Client: My target is an SbsA Ig-like domain-containing protein from Cystobacterineae, possibly just one domain of it: MRRLLWVGLLGCAGCLEPGDPFLSAADTKPPEVVSTEPGPGGTVSARGTVQILFSERMETRTLRPGIAVFEGRVEVPLTVTAPPELEGEDGVERGDVPSTITVSAEAGSFTPGTAYTLVLRTLLTDSQGNPLAQEVRVPFRTEP

The starting binder is a nanobody: EVQLVESGGGLVQAGGSLRLSCVASGIISSKRVLAWYRQPPGNERDWVATIHGSHTIYADSVKGRFTVSRDNAKNTLYLQMNSLEPEDTATYYCWDEFTRIWGQGTLVTVSS

Modelled complex:
């Protein structure tokens, strides 16, 4: 596992890098899972969708590796959909606008009457690369 | 198609309260993410509050003072605004995330 270090104002390669205050951190909040539909222990139609409300916009490239649904130990192939972007994207530079992600079975249906677990992994990041702080697991069931 | 109509805006003194309503055409299910935004004079639209199912989330500037709720029987989203401050002066909009539809807005003016 390789940690990337980068240097100060000049971006100069090959220099020994001092502790630059601008390199320490941007003051950005990690994204959070605000809610899901269905909620923990909840029920959805087998042909339905699972919605995840995040506290801010999520980086699209992290959605596929970051979201899983399991039936027991078996991962279900998924379709993961972000909602359409806000027109003009006003206010999004603040990073605080909640946004949903929608998940459905790639086959078009989950198995009816079946227990599943939604898993939201720390690979999920906001647009600035801040990861989800902890993995979130949400049990749900499909209707018979 | 969803249409959104806001009402309840007006002039109020600082420290006062107002309740805004947003009537939606069509049925609003628990799967709909609905929100309130506001646009202060001369500024961009800012997010205020979001409701999804039974869950609500608020911008820090309004937390503890504003409450979002819905009445599914009336297809209506509400924003209860308490302890109003002059900085809350704005045109308030409701918004449906799924359709990306905005209402036409209702003006709230908070005087000191």
């Amino acid at each position: 596992m390789r940690r990337l270090l980068w240097v100060g104002l000049l971006g100069c390669a090959g220099c020994l890098e001092p502790g630059d205050p601008f390199l320490s951190a941007a003051d950005t909040k990690p994204p959070e899972v605000v809610s899901t539909e269905p909620g923990p222990g909840g029920t959805v139609s087998a042909r339905g969708t699972v919605q995840i409300l995040f506290s801010e916009r999520m980086e699209t490239r992290t959605l596929r590796p970051g979201i899983a649904v399991f039936e027991g130990r078996v991962e279900v192939p998924l379709t993961v959909t972000a909602p359409p972007e806000l027109e003009g994207e006003d206010g999004v530079e603040r990073g605080d606008v909640p946004s949903t992600i929608t998940v459905s079975a790639e086959a078009g249906s989950f198995t009816p009457g079946t227990a599943y677990t939604l898993v939201l992994r720390t690979l999920l990041t906001d647009s600035q690369g801040n990861p989800l702080a902890q993995e979130v697991r949400v049990p749900f069931r499909t209707e018979p | 198609e969803v249409q959104l109509v806001e009402s309840g805006g007006g002039l109020v003194q600082a420290g006062g309260s107002l309740r805004l309503s947003c009537v939606a055409s069509g049925i609003i299910s628990s799967k709909r993410v609905l929100a309130w935004y506001r646009q202060p004079p001369g500024n961009e639209r800012d997010w205020v509050a979001t409701i999804h199912g039974s869950h609500t989330i608020y911008a820090d500037s309004v937390k503890g003072r504003f409450t979002v709720s819905r009445d599914n029987a009336k297809n209506t989203l509400y924003l209860q605004m308490n302890s109003l401050e002059p900085e809350d002066t704005a045109t308030y909009y409701c918004w449906d995330e799924f359709t990306r539809i905005w209402g036409q807005g209702t003006l709230v003016t908070v005087s000191s």

Where does it sit?

Consultant: It covers target strands bearing V34, S35, E37, L53 and T100, and loops around P84 and P98. Numbering is sequential along each chain, not by an antibody scheme. All structures and binding effects here are computed, so experiments might show otherwise.

Client: The first trial makes the binder mutations H52Q and H55Q. What happens?

Consultant: Both histidines are in CDR2. H52 hydrogen-bonds to target S35 and touches E37 and L53, while H55 rests against S35. The variant is predicted to bind far worse than the parent, the best design so far, which is kept until something beats it. No reliable pose emerges; the rings may matter, but their effects can't be separated.

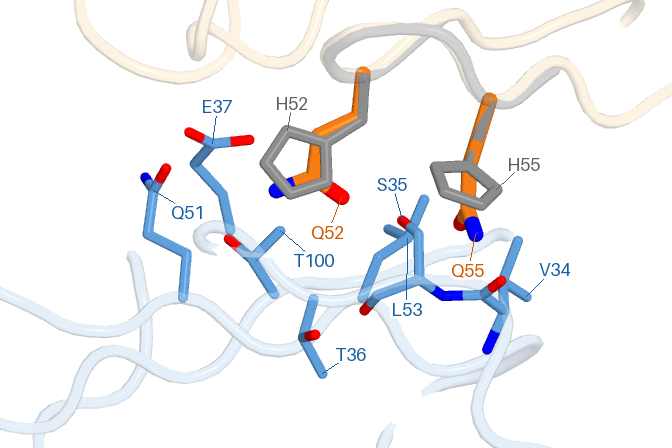
H52Q and H55Q overlaid on the parent's pose near target S35, E37 and L53, with old side chains gray, new ones orange and target residues blue. In every panel, a dashed line is a polar contact in that particular model; some don't hold up in repeat predictions, and the text doesn't count them.

Client: What about I57L?

Consultant: I57, in CDR2, lies against target V34 and P98. Leucine comes out behind in the prediction. Its placement is uncertain, though moving the side chain's branch may spoil the fit in this parent.

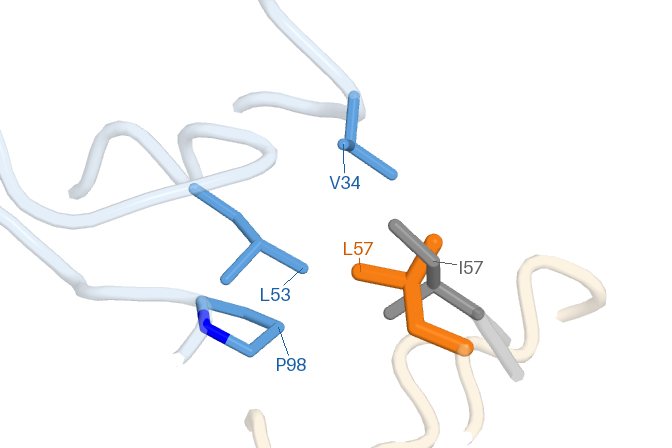
I57L beside target V34, L53 and P98.

Client: And V33S with T50I?

Consultant: V33 in CDR1 grazes target T100, and T50 in CDR2 brushes L53 and P98. Together the mutations are computed to be strongly unfavorable. Without a dependable pose, lost hydrophobic contact and crowding are only guesses.

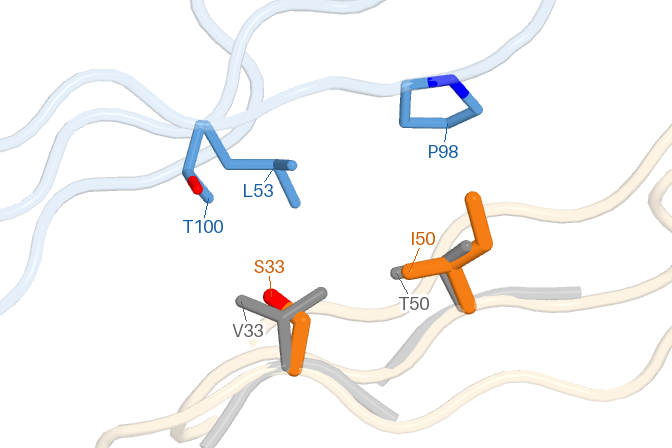
V33S and T50I overlaid on the parent's pose near target L53, P98 and T100.

Client: What do H52Y and W95F do?

Consultant: H52 bonds to target S35, and W95 in CDR3 leans on target L86. The pair comes out far behind in the prediction. The pose is unresolved, and either ring swap could be responsible.

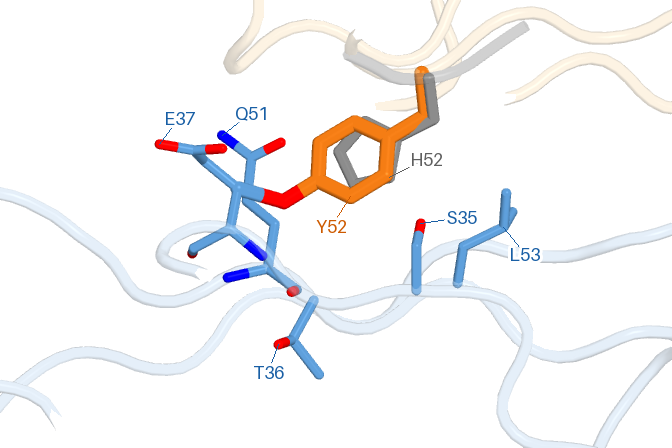
H52Y near target S35, E37 and L53.

Client: How does T50V do?

Consultant: It swaps threonine's hydroxyl for a methyl beside target L53 and P98, and is predicted to weaken binding greatly. No clear pose results. Since size hardly changes, the hydroxyl may matter, which would also fit the isoleucine variant.

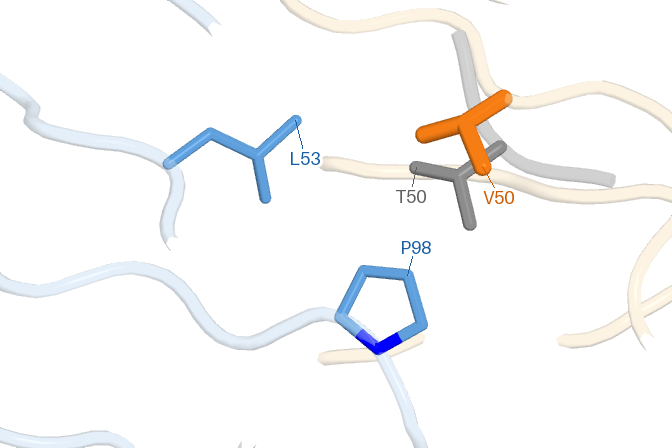
T50V beside target L53 and P98.

Client: And H52F?

Consultant: This replaces the polar ring that meets target S35, E37 and L53. Phenylalanine is predicted to bind worse. There is no trustworthy pose, but histidine's combination of compact shape and hydrogen bonding may be hard to replace.

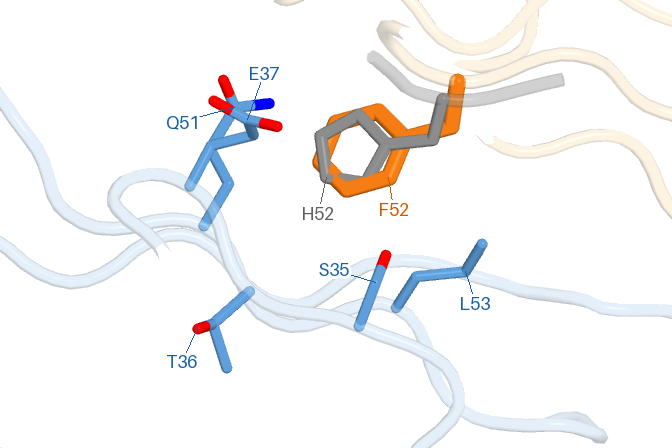
H52F near target S35, E37 and L53.

Client: What about K31D with W95V?

Consultant: K31 in CDR1 touches target E37, and W95 touches L86. The combination is computed to be unfavorable. With the placement unsettled, charge repulsion from E37 and reduced cover for L86 are both possible causes.

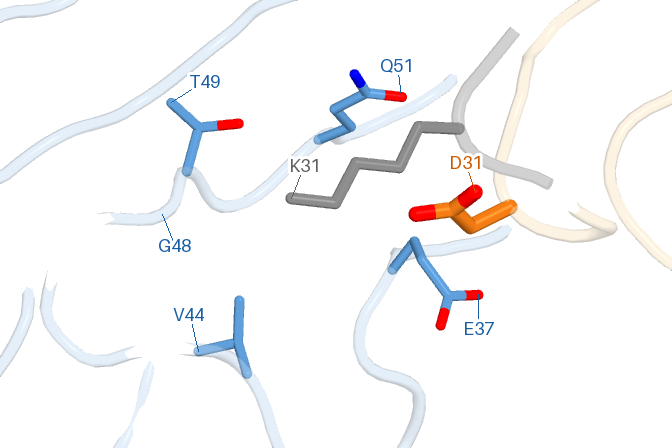
K31D near target E37, T49 and Q51.

Client: What happens with V33L?

Consultant: V33 only just reaches target T100. Leucine is predicted to strengthen binding, and this design becomes the parent. L33 sits against target S99 and T100, so its extra length probably fills a gap. Binder T50 now contacts target P98, binder E97 bonds to S99, and binder H52 touches T100 while losing its bond to S35.

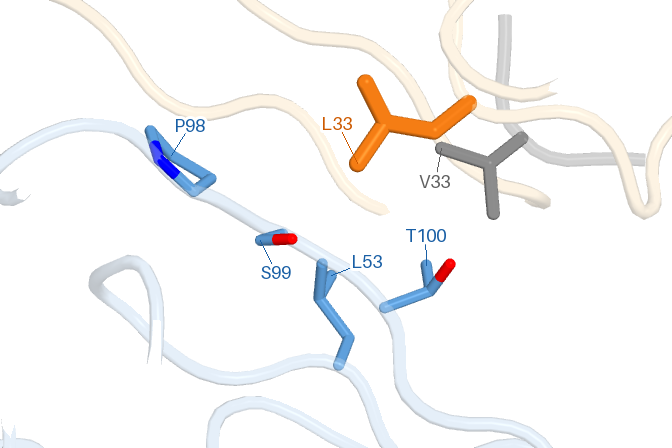
V33L beside target P98, S99 and T100.

Client: And K31L?

Consultant: In this parent, K31 touches target Q51 and hydrogen-bonds to it through its own backbone. Leucine comes out about level in the prediction and isn't kept. Both contacts survive, and binder E97 adds packing against target S99, suggesting the lysine's charge is dispensable.

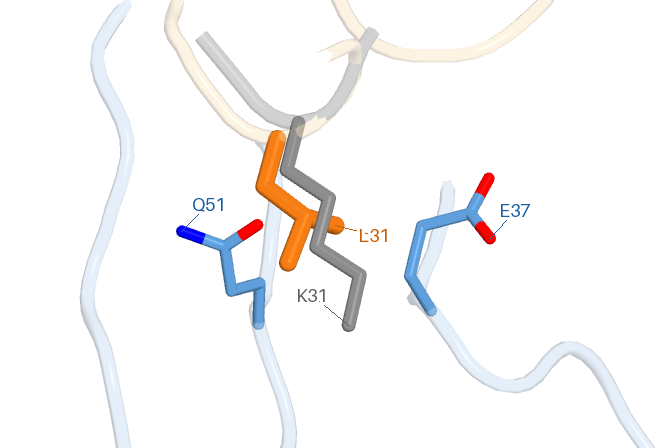
K31L near target E37 and Q51.

Client: What does G53V do?

Consultant: G53, in CDR2, has no consistent contact with the target. Valine comes out ahead in the prediction and is carried forward. It rests against target E37, probably adding buried surface where glycine has no side chain to offer.

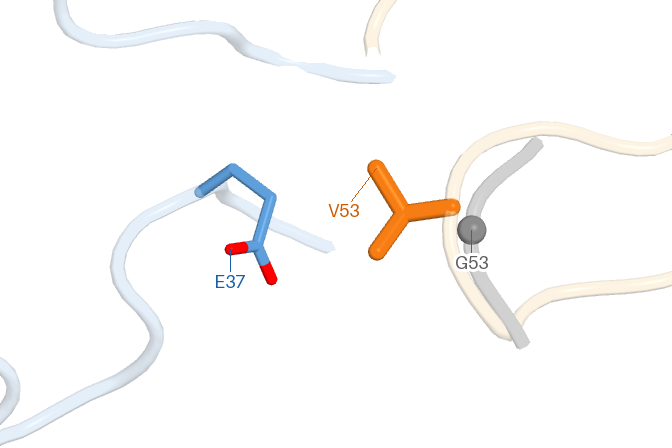
G53V beside target E37.

Client: How about E97V?

Consultant: E97, in CDR3, touches target P83 and hydrogen-bonds to S99 and T100, including the T100 backbone. The variant is predicted to bind far worse. It can't be placed reliably, plausibly because valine's side chain can make none of those bonds.

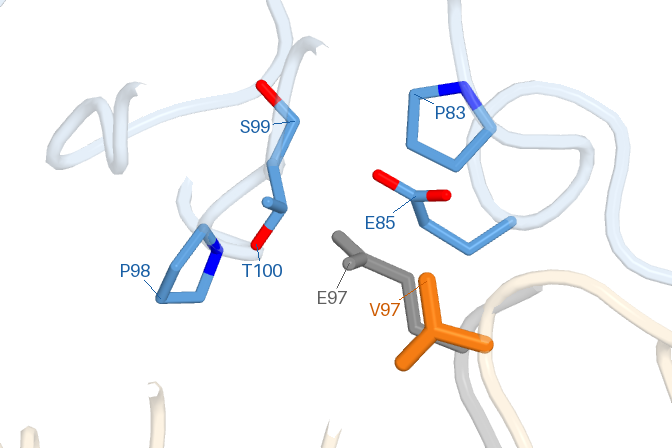
E97V near target P83, S99 and T100.

Client: And F98Y?

Consultant: F98, in CDR3, skims target P84. Predicted binding is essentially unchanged, so the parent stays. Tyrosine skims P84 too, and its hydroxyl apparently adds little. Elsewhere, binder K31 stops packing against target Q51.

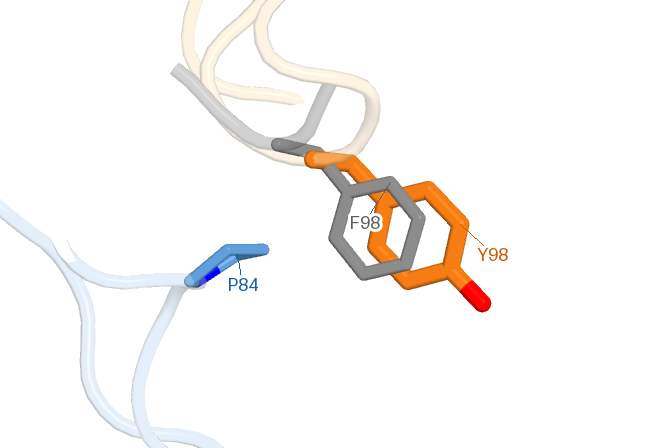
F98Y beside target P84.

Client: What about E97D with R100Y?

Consultant: E97 holds target S99 and T100. Binder R100, also in CDR3, lies along target P84, E85 and L86 and bonds to the E85 backbone. These mutations are computed to be highly unfavorable together. No firm pose appears; aspartate may be too short for glutamate's bonds, but tyrosine could also contribute.

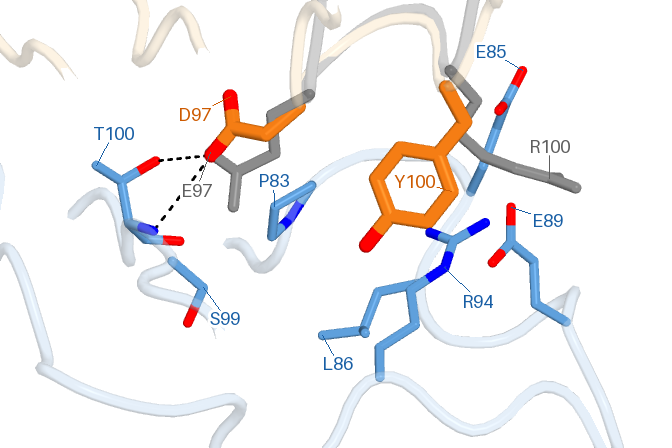
E97D and R100Y near target E85, L86, S99 and T100.

Client: And K31L with R100N?

Consultant: K31 now bonds to the backbone of target T49, besides its packing and backbone bond with Q51. R100 runs along target P84 to L86. The pair is predicted to bind better, and both mutations enter the parent. L31 keeps just the backbone bond to Q51, and N100 touches only P84, while binder H55 gains target L53 and binder W95 gains L86. The shorter asparagine may make room for W95. K31L alone is neutral in an earlier parent, which hints at R100N without isolating it.

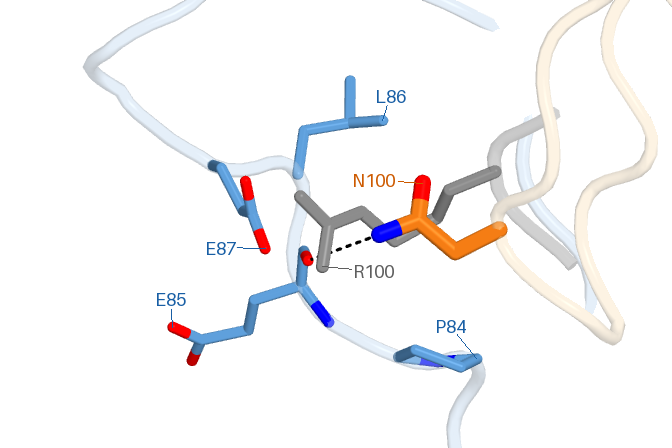
R100N beside target P84, E85 and L86.

Client: What do S30D and I57L do?

Consultant: S30 in CDR1 makes no lasting target contact, and I57 touches target V34 and P98. The prediction is roughly a tie, so neither is kept. D30 stays out of contact, L57 retains only P98, and binder L31 gains packing against target Q51. The contacts don't explain why leucine seems tolerated this time.

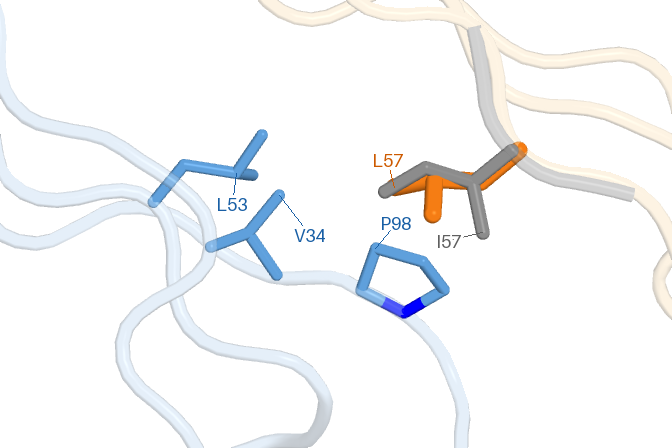
I57L near target V34, L53 and P98.

Client: How about I57M with E97Q?

Consultant: I57 spans target V34 and P98, while E97 bonds to S99 and T100. This variant comes out behind in the prediction. Methionine keeps both contacts and adds target L53; glutamine retains P83 and the T100 bonds but loses S99. That lost bond may be the cost, though methionine can't be ruled out.

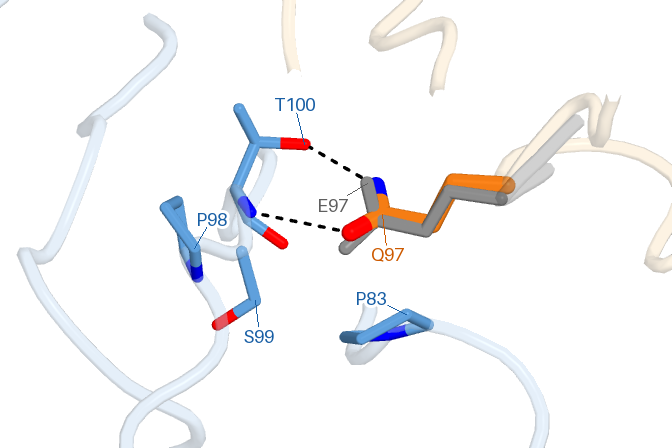
E97Q beside target P83, S99 and T100.

Client: What does H52F do in this parent?

Consultant: H52 now hydrogen-bonds to target Q51 and nestles against Q51, L53 and T100. The mutation is predicted to weaken binding sharply. The pose shifts, and phenylalanine also reaches target S35, T36, E37 and I52, but makes no hydrogen bond. Broader contact apparently can't replace histidine's polar fit.

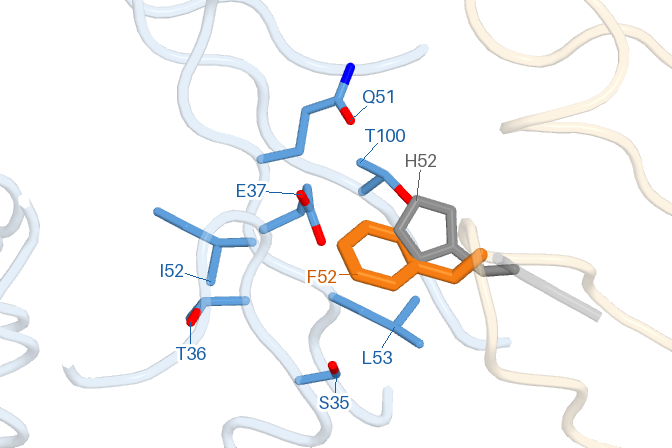
H52F among target S35, E37, Q51, L53 and T100.

Client: And E97S with N100F?

Consultant: E97 bonds to target S99 and T100, and binder N100 touches target P84. The result falls far behind in the prediction. No convincing pose forms. Serine is probably too short for those bonds, though the bulky phenylalanine may share the blame.

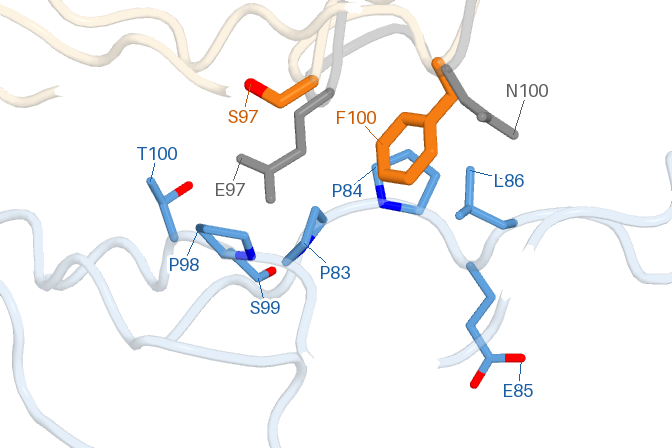
E97S and N100F overlaid on the parent's pose near target P84, S99 and T100.

Client: Which design is best overall?

Consultant: The one carrying K31L, V33L, G53V and R100N. Its interface is modelled with confidence, and it is predicted to bind far better than the start: EVQLVESGGGLVQAGGSLRLSCVASGIISSLRLLAWYRQPPGNERDWVATIHVSHTIYADSVKGRFTVSRDNAKNTLYLQMNSLEPEDTATYYCWDEFTNIWGQGTLVTVSS

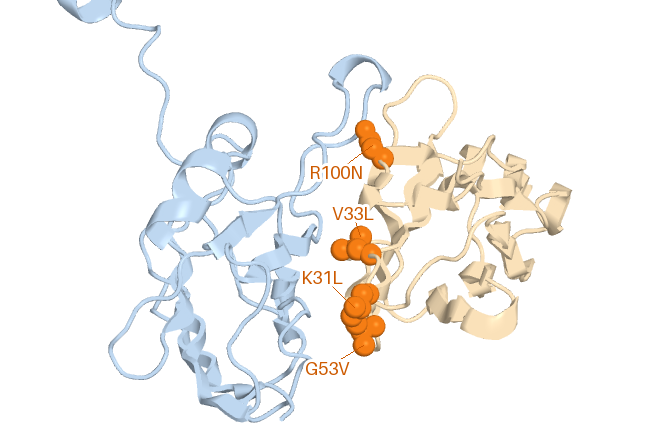
The whole final complex, with the target pale blue, the binder pale orange and the side chains changed from the start as orange spheres.

Client: So what does this target want from a binder?

Consultant: The predictions favor two polar anchors: glutamate at binder position 97, bonding to target S99 and T100, and histidine at 52, bonding to target Q51. Binder H55 adds a bond to target S35. Around them, they favor fitted hydrophobic side chains: leucine at 33 against target S99 and T100, isoleucine at 57 against V34 and P98, and tryptophan at 95 against L86. Valine at 53 is favored too, though its contact with target E37 doesn't persist in the best design. Binder framework residues Y37, R45 and W102 surround target V92, and W47 covers target V97 and P98, but no trial tests these.

Leucine at 31 and asparagine at 100 are favored as a pair. The predictions argue against replacing binder H52 or E97, even with similar residues, and against a purely hydrophobic side chain at 50. Shrinking W95 or putting an aromatic ring at binder position 100 also looks risky, although that evidence comes only from paired mutations.